# Side-chain replacements in an antibody Fv modelled against a molybdopterin synthase subunit

The starting design is an antibody Fv that sits across two helical stretches of its target, the sulfur carrier subunit of molybdopterin synthase from Bacillaceae. All structures and effects described here are computer predictions, and none has been confirmed by experiment.

Target: MITLLFFAYLKEAIGKERLQLDASSMTVKELKQQLVSDYGFDLQHVMVAVNEEYATDDRVLQAGDIVAFIPPVSGG

Starting design: VH: DVQLQESGPSLVKPSQTLSLTCSVTGDSVTTGIWSWIRKFPGNRLEYMGFVNYSGETNYNPSLKSRISITRDTSKNQYYLDLNSVTTEDTATYYCANLPRGYWGQGTLVTVSA VL: DIVLTQSPATLSVTPGNSVSLSCRASQSVEANLHWYQQKSHESPRLLIKYAKRRESGIPSRFSGSGSGTDFTLSINSVETEDFGMYFCQQRQPGSVTFGGGTKLEIK

Folding the sequences together gives this model.
Amino acid sequence: MITLLFFAYLKEAIGKERLQLDASSMTVKELKQQLVSDYGFDLQHVMVAVNEEYATDDRVLQAGDIVAFIPPVSGG
Amino acid sequence: DVQLQESGPSLVKPSQTLSLTCSVTGDSVTTGIWSWIRKFPGNRLEYMGFVNYSGETNYNPSLKSRISITRDTSKNQYYLDLNSVTTEDTATYYCANLPRGYWGQGTLVTVSA
Amino acid sequence: DIVLTQSPATLSVTPGNSVSLSCRASQSVEANLHWYQQKSHESPRLLIKYAKRRESGIPSRFSGSGSGTDFTLSINSVETEDFGMYFCQQRQPGSVTFGGGTKLEIK
């Protein structure tokens, strides 16, 4: 199981700040594609951290990973 | 539990606009994506379009010239308008949140003179 | 548009036997392929998301496999409640399409 954390407008779009998902063996890219398909939001400029370290789209996720989706600072 | 319920006329004359309402309880139309799907006689399913959490829409290109999907967040409802219907638009219409697996019970709309 | 071709159109099976239903896409949908069951006079029921992710409450006898263009829904030891229509669906950006369906019926 993988824990997803959502911040800012992503939290509002989903209606919660946290999800659990069986996404082990997915890449970060694949996870982003599924979330875009599921919720209809845009992750093009959203940074992703895995276990508190920024990760590339090629990073392969493992059980127990915590994946945070961090939108850009909007000037506010 | 999340429930979706279609409402609207069961009979529409050709050239008129078909208008349906989806009433959502147990979840908010301000989150995720909310779709209309129809099933023709003969069991063919067709995606019609969606409205998402921010009010953006996406339409099946085959319907783009005559479809409109809107929402009213204060009533927690979203709507289908399909203009200039013909008898080929006779189908069972479903509202759905596809990724979450929520479907209404469906409403049969017959287009007949 | 992305065409999903399901085969066979009709599949007759004796309860207790296992079956596989095919869905082929006209171009890659990666893993964005989903399976639904629809019984007469009911709404579609989501069984499998993203090719192989079984939805909550779906019996373990249902499983999905495949990626890209070739996908399979497997039902291990079919039960009488499983008879009905099965549809695949893809959701690529700007495109949502359904397959034509496979009717699973009692032999």

Numbering is sequential along each chain, and residues without a chain label belong to the target. Heavy-chain T31, G32, I33 and Y53 cover A13, I14 and Y39 to F41, while heavy-chain P99 rests on D38. Light-chain N32, K49, Y50, R53 and R91 make hydrogen bonds and salt bridges to Q34, S37 and D38. Each trial modifies the best design so far, called the working design.

## 1. Heavy-chain I33F + light-chain R53Q

Heavy-chain I33, here replaced by phenylalanine, packs against Y39 and G40. Light-chain R53, replaced by glutamine, hydrogen-bonds to Q34. Of the working design and this variant, the better predicted binder is the working design.

Glutamine keeps the Q34 bond, but phenylalanine trades Y39 for D38. The backbone bond from heavy-chain G32 to A13 and the salt bridge from light-chain K49 to D38 both disappear, suggesting that the larger ring may disturb its neighbours.

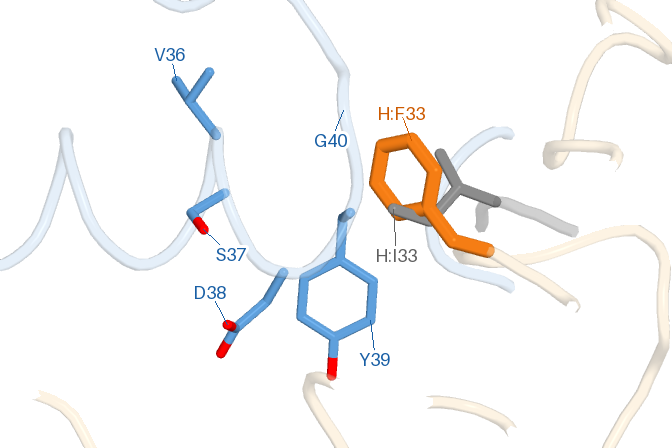
Heavy-chain I33F is shown near D38, Y39 and G40, with the old side chain gray, the new one orange and target residues blue. Here and below, any dashes link polar atoms that lie close in one sampled model; the description keeps to bonds found in a majority of the models.

## 2. Heavy-chain N52K + R100K

Both positions become lysine. Heavy-chain N52 only grazes G40, and heavy-chain R100 has no persistent target contact. Applied to the working design, the pair is predicted to favor binding, and both replacements are carried forward.

Heavy-chain K52 packs on G40 and hydrogen-bonds to its backbone, although heavy-chain Y53 loses F41. Heavy-chain K100 makes no lasting contact, so the longer reach to G40 is the likelier explanation.

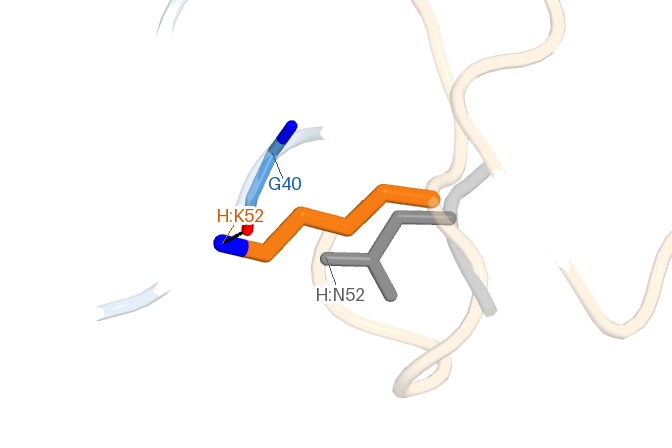
Heavy-chain N52K is shown beside G40.

## 3. Heavy-chain T31Y + Y53K + light-chain Y50H

Heavy-chain T31 lies against A13 and I14, and heavy-chain Y53 against A13 and G40. Light-chain Y50 packs on Q34 and D38, hydrogen-bonding to D38 and the Q34 backbone. What the three replacements produce is much weaker predicted binding.

The variant cannot be placed reliably on the target. Removing two interface tyrosines is a plausible cause, but the replacements cannot be judged separately.

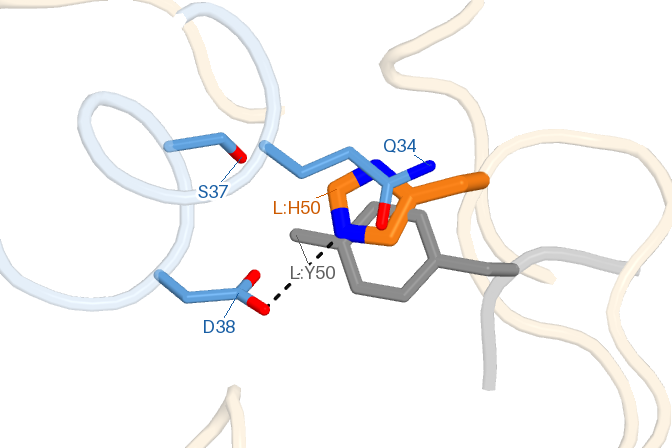
Light-chain Y50H is shown with Q34, S37 and D38.

## 4. Heavy-chain T31R + G32M + P99G + light-chain A31T

Heavy-chain T31 contacts A13 and I14, heavy-chain G32 now only brushes A13 and Y39, and heavy-chain P99 rests on D38. Light-chain A31 makes no stable contact. Computed against the working design, the outcome is positive for binding, and all four replacements are kept.

Heavy-chain R31 extends to G15, while heavy-chain M32 packs on Y39 and bonds backbone to backbone with A13. Heavy-chain G99 and light-chain T31 only skim D38 and Q34, respectively. Broader coverage by the longer side chains may outweigh a new like-charge approach between heavy-chain K100 and K16 of the target.

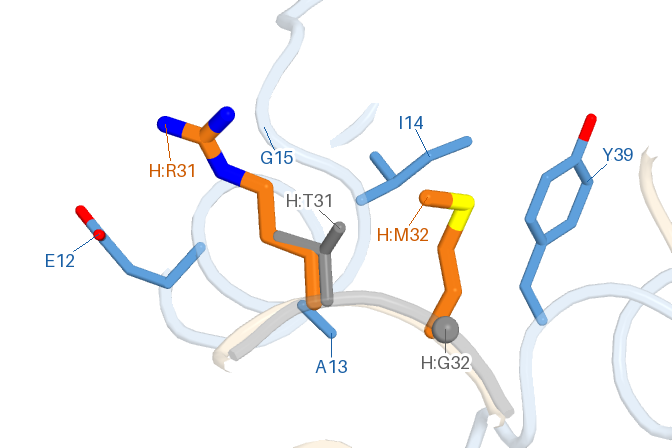
Heavy-chain T31R + G32M is shown with A13, I14, G15 and Y39.

## 5. Heavy-chain I33L + G99P + light-chain Q92R

Heavy-chain I33 packs on Y39 and G40, heavy-chain G99 grazes D38, and light-chain Q92 has no regular contact. Between this variant and the working design, the working design is expected to bind better.

Leucine keeps the isoleucine's partners, proline regains D38, and arginine finds no lasting partner. Contacts even appear elsewhere, with V36, S37 and F41, so the contacts do not explain the decline.

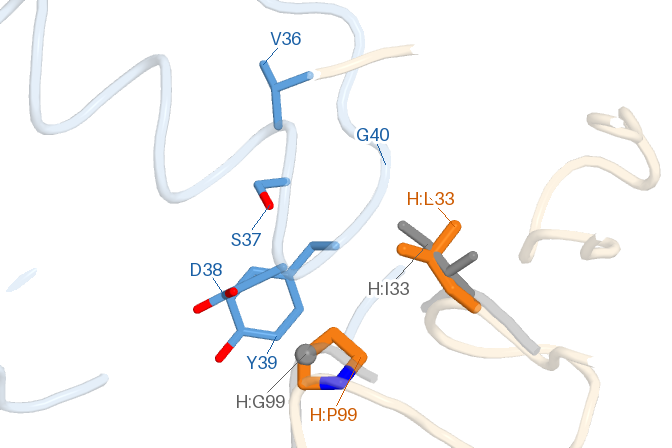
Heavy-chain I33L + G99P is shown with D38, Y39 and G40.

## 6. Heavy-chain Y53I + light-chain R91N

Heavy-chain Y53 packs on A13 and G40 and hydrogen-bonds to the G40 backbone. Light-chain R91 bonds to S37 and its backbone and forms a salt bridge with D38. In the model, the two replacements strongly disfavor binding.

No dependable binding geometry emerges. Isoleucine has no hydroxyl and asparagine no charge, so polar anchors on both chains are probably lost together.

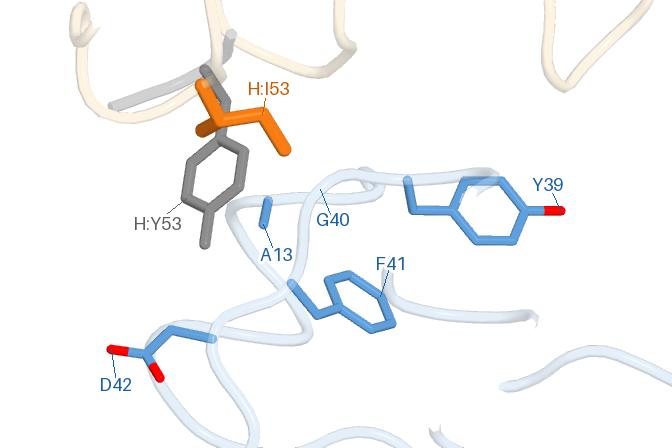
Heavy-chain Y53I, laid onto the working design's pose, is shown with A13, G40 and F41.

## 7. Heavy-chain T30R + light-chain R53Q + R91H

Heavy-chain T30 has no consistent contact. Light-chain R53 lies on L21 and bonds to Q34, and light-chain R91 holds S37 and D38. The result of these replacements is far weaker modelled binding.

The new arginine stays unengaged, and glutamine retains Q34 but not L21. Histidine merely packs on S37, without the hydrogen bonds or salt bridge. That loss probably matters most, and a new bond from light-chain E30 to Q33 does not compensate.

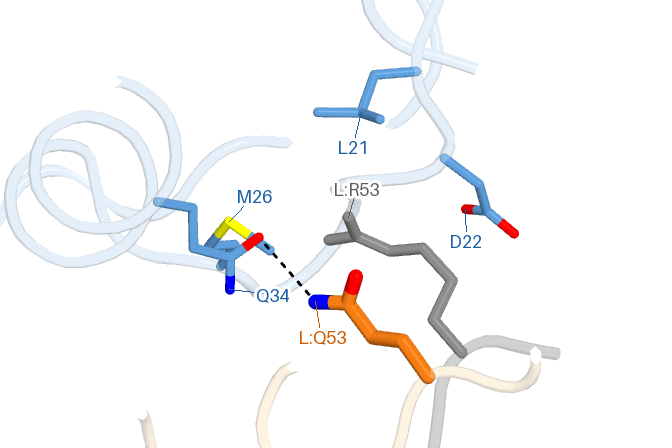
Light-chain R53Q is shown with L21, M26 and Q34.

## 8. Heavy-chain G99L + light-chain R53M

Heavy-chain G99 sits at the edge of D38, and light-chain R53 contacts L21 and Q34. Relative to the working design, the computed outcome is strongly negative for binding.

The variant's position on the target is uncertain. Leucine may crowd the polar groups around D38, and methionine cannot reproduce arginine's hydrogen bond to Q34.

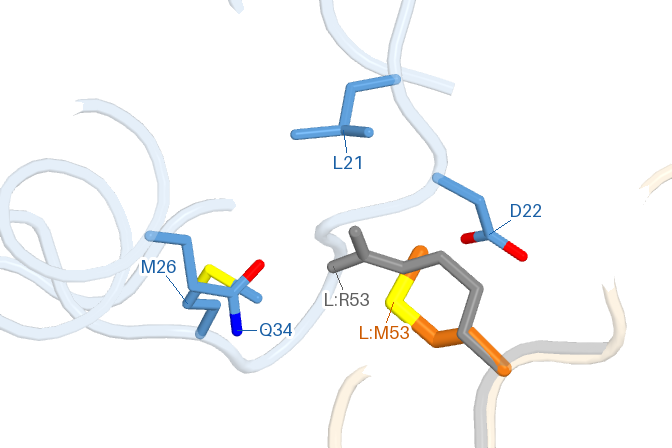
Light-chain R53M, overlaid on the working design's pose, is shown with L21, M26 and Q34.

## 9. Heavy-chain R31S + G99A

Heavy-chain R31 spans A13, I14 and G15, while heavy-chain G99 makes only glancing contact with D38. Of the two designs, the working design is by far the better predicted binder.

Serine reaches only I14, and heavy-chain M32 loses its backbone bond to A13. Alanine packs on D38 and light-chain Y50 gains a bond to S37, but these apparently fail to offset the thinner coverage around A13.

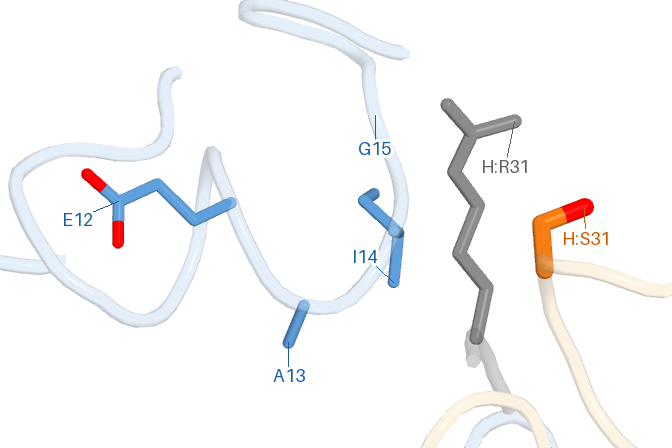
Heavy-chain R31S is shown with A13, I14 and G15.

## 10. Heavy-chain I33R + Y53F + light-chain R91N

Heavy-chain I33 covers Y39 and G40, heavy-chain Y53 packs on A13 and G40 and bonds to the latter, and light-chain R91 engages S37 and D38. Applied together, the replacements are expected to disfavor binding sharply.

The new arginine keeps the isoleucine's packing and bonds to the S37 backbone. Phenylalanine retains A13 and G40 and adds F41, but loses the hydrogen bond. Asparagine still bonds to S37, without the D38 salt bridge. Packing therefore seems a poor substitute for these polar interactions.

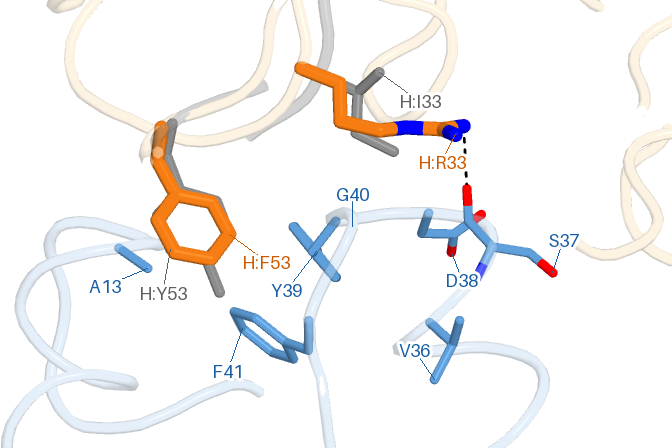
Heavy-chain I33R + Y53F is shown with A13, S37, Y39, G40 and F41.

## 11. Heavy-chain Y53Q + light-chain R53V

Heavy-chain Y53 sits on A13 and G40, and light-chain R53 on L21 and Q34. What this pair yields is much weaker computed binding.

The Fv shifts on the target. Glutamine only brushes A13, Y39 and F41, and valine meets M26. Heavy-chain R31 loses its packing on A13 to G15, although hydrogen bonds form to I14, Q34 and D38. The two original side chains may help fix the orientation.

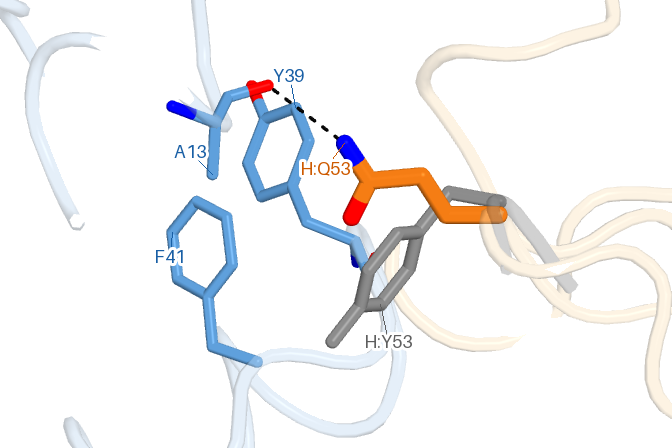
Heavy-chain Y53Q is shown with A13, Y39 and F41, with the old binder laid onto the new pose.

## 12. Heavy-chain I33Y + K100S + light-chain E30D + K49Y

Heavy-chain I33 packs on Y39 and G40, and heavy-chain K100 lies near the like-charged K16. Light-chain E30 grazes Q33, and light-chain K49, a framework residue, forms a salt bridge with D38. Against the working design, the predicted outcome is heavily negative for binding.

No reliable complex is obtained. Any relief of repulsion at K16 may be outweighed by removing a charge partner of D38 and introducing two bulky rings.

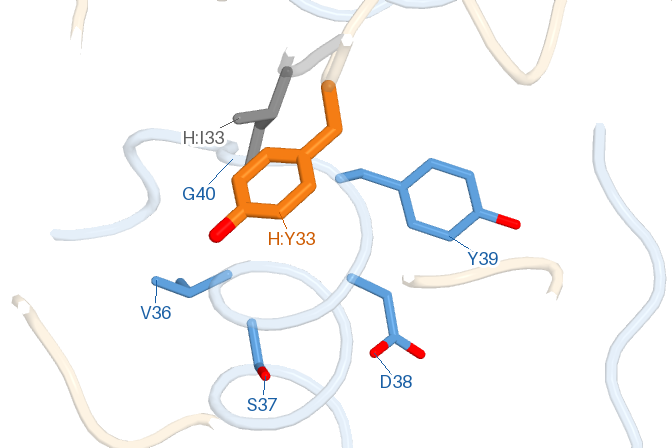
Heavy-chain I33Y is shown with D38, Y39 and G40.

## 13. Heavy-chain T30S + K100R + light-chain Y50W + R53N

Heavy-chain T30 makes no steady contact, and heavy-chain K100 is close to K16. Light-chain Y50 bonds to Q34 and D38, and light-chain R53 touches L21 and Q34. The better modelled binder, by a wide margin, is the working design.

Serine remains unengaged, and arginine packs on Y39. Tryptophan spreads over Q33, Q34, S37 and D38, keeping the D38 bond but losing the one to the Q34 backbone. Asparagine hardly reaches Q34. Bonds from light-chain N32 and R91 to S37 and from heavy-chain Y53 to G40 also break, so the added surface appears to cost polar fit.

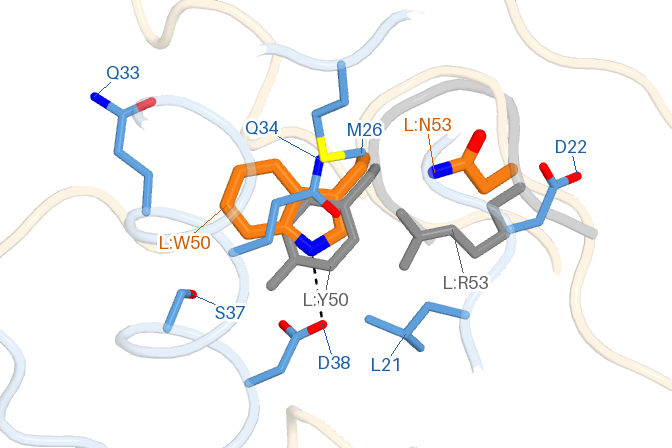
Light-chain Y50W + R53N is shown with Q33, Q34, S37 and D38.

## 14. Heavy-chain Y53W + G99H + light-chain Y50H

Heavy-chain Y53 contacts A13 and G40, heavy-chain G99 skims D38, and light-chain Y50 engages Q34 and D38. Introduced into the working design, the replacements are predicted to disfavor binding strongly.

The placement of the variant is unresolved. Both tyrosine positions remain aromatic, so their exact shape and hydroxyl placement may matter, though histidine could also crowd D38 from the former glycine position.

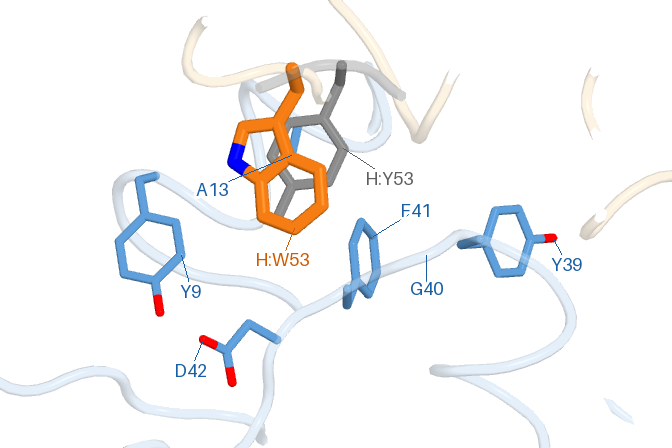
Heavy-chain Y53W is shown with A13, Y39, G40 and F41.

## 15. Heavy-chain R31M + light-chain N32H + Y50S

Heavy-chain R31 covers A13 to G15, light-chain N32 bonds to S37, and light-chain Y50 packs on and bonds to Q34 and D38. These replacements produce far weaker predicted binding.

The model offers no trustworthy arrangement. Serine keeps a hydroxyl but is probably too short to stand in for tyrosine, and histidine may disturb the S37 bond. Methionine's own effect is unknown.

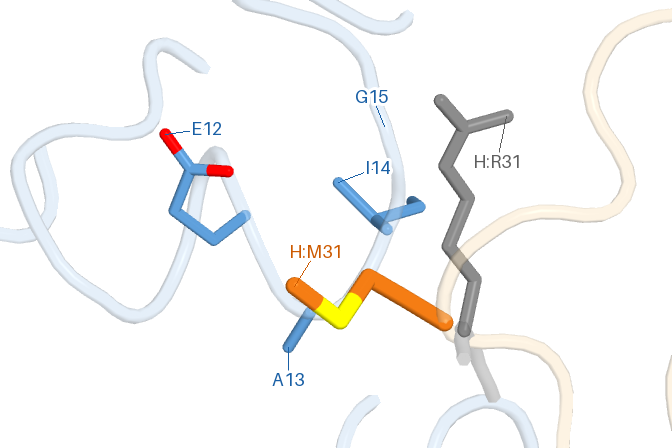
Heavy-chain R31M, superposed on the working design's pose, is shown with A13, I14 and G15.

## 16. Heavy-chain R31K + Y53Q + light-chain Y50E + R53V

Heavy-chain R31 and Y53 cover A13 to G15 and G40, while light-chain Y50 and R53 hold L21, Q34 and D38. Compared with the working design, the computed outcome is very unfavorable for binding.

No convincing docked position is found. The variant includes the pair that shifts the Fv in trial 11, and glutamate may add repulsion near D38.

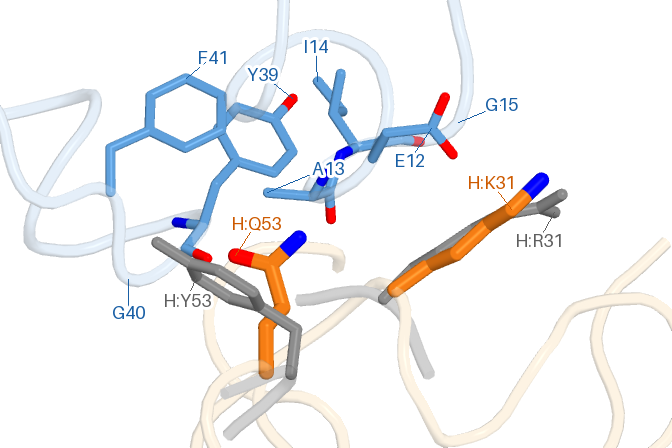
Heavy-chain R31K + Y53Q, laid onto the working design's pose, is shown with A13, I14, G15 and G40.

## 17. Heavy-chain R31Y + light-chain A51V + R54L

Heavy-chain R31 packs along A13, I14 and G15, whereas light-chain A51 and R54 have no persistent contacts. Of the two designs, the better predicted binder is the variant, which becomes the working design.

Tyrosine keeps the arginine's partners, and neither valine nor leucine engages the target. Heavy-chain Y53 gains E12, light-chain E30 bonds to Q33, and heavy-chain K100 no longer approaches K16. A flat ring may suit this helix end, but indirect light-chain effects cannot be excluded. The same tyrosine appears in trial 3, which suggests that the decline there stems from its companions or the different background.

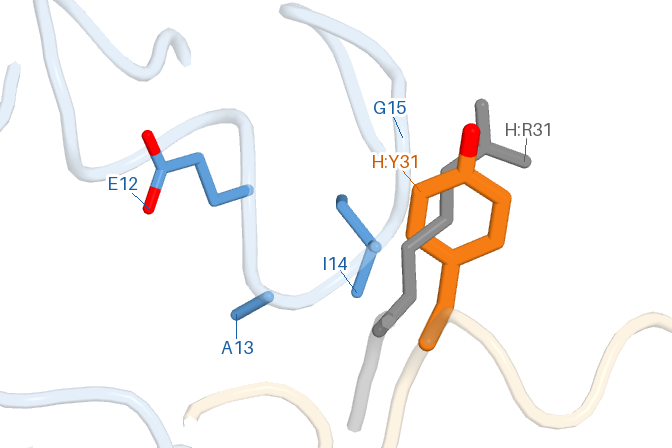
Heavy-chain R31Y is shown with E12, A13, I14 and G15.

## 18. Heavy-chain Y53G + light-chain Y50N

Heavy-chain Y53 now packs on E12, A13 and G40 and bonds to the G40 backbone. Light-chain Y50 engages Q34 and D38. Applied to the working design, the pair greatly disfavors modelled binding.

The variant has no well-defined position on the target. Glycine removes one ring and asparagine the other, presumably taking away both packing and hydrogen-bonding reach.

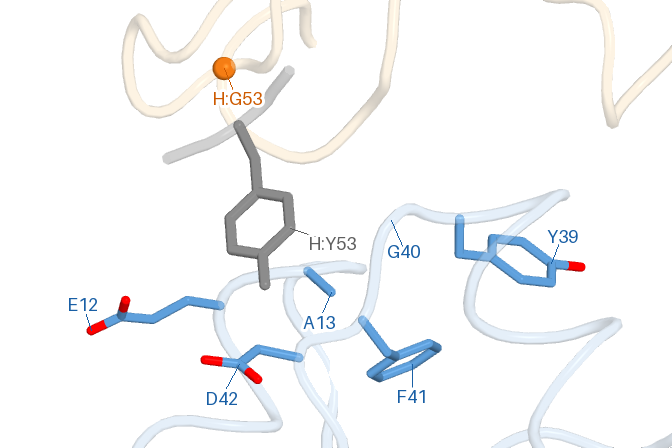
Heavy-chain Y53G, overlaid on the working design's pose, is shown with E12, A13, G40 and F41.

## The final design and what the target favors

The best design overall comes from trial 17. It has a confidently modelled interface and is predicted to bind far better than the start. It carries heavy-chain T31Y + G32M + N52K + P99G + R100K and light-chain A31T + A51V + R54L.

Final design: VH: DVQLQESGPSLVKPSQTLSLTCSVTGDSVTYMIWSWIRKFPGNRLEYMGFVKYSGETNYNPSLKSRISITRDTSKNQYYLDLNSVTTEDTATYYCANLGKGYWGQGTLVTVSA VL: DIVLTQSPATLSVTPGNSVSLSCRASQSVETNLHWYQQKSHESPRLLIKYVKRLESGIPSRFSGSGSGTDFTLSINSVETEDFGMYFCQQRQPGSVTFGGGTKLEIK

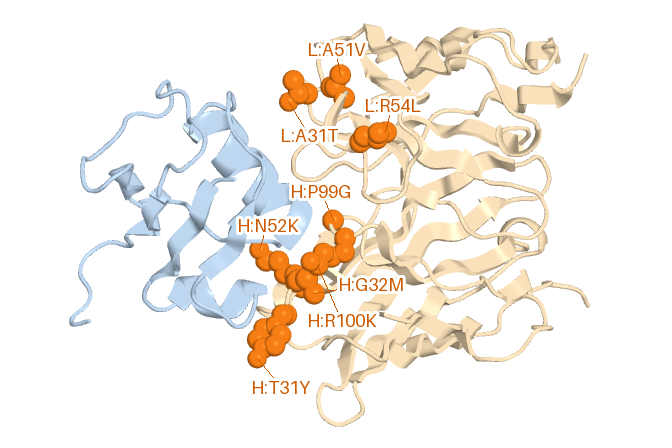
The whole final complex is shown with the target pale blue, the binder pale orange and the side chains that differ from the start as orange spheres.

Because every trial combines replacements, individual preferences are inferences. Over E12 to G15, Y39 and G40, the predictions favor close packing combined with hydrogen bonds to the target backbone. Heavy-chain Y31 supplies a broad ring, and heavy-chain M32 and I33 provide hydrophobic cover for Y39. Heavy-chain K52 and Y53 offer donors long enough to reach the G40 backbone.

Along Q33 to D38, the predictions favor polar and positively charged partners. Light-chain K49 and R91 pair with D38, light-chain N32 and R91 bond to S37, and light-chain E30 and R53 bond to Q33 and Q34, respectively. Light-chain Y50 combines packing with hydrogen bonds to both Q34 and D38.

The predictions argue against replacing heavy-chain Y53 or light-chain Y50, even with other aromatics, and against removing the positive charges around D38 or light-chain R53. They also disfavor variants that replace heavy-chain I33, enlarge heavy-chain G99 or shorten heavy-chain position 31 to serine. Added contact is not enough when the hydrogen bonds and salt bridges are lost.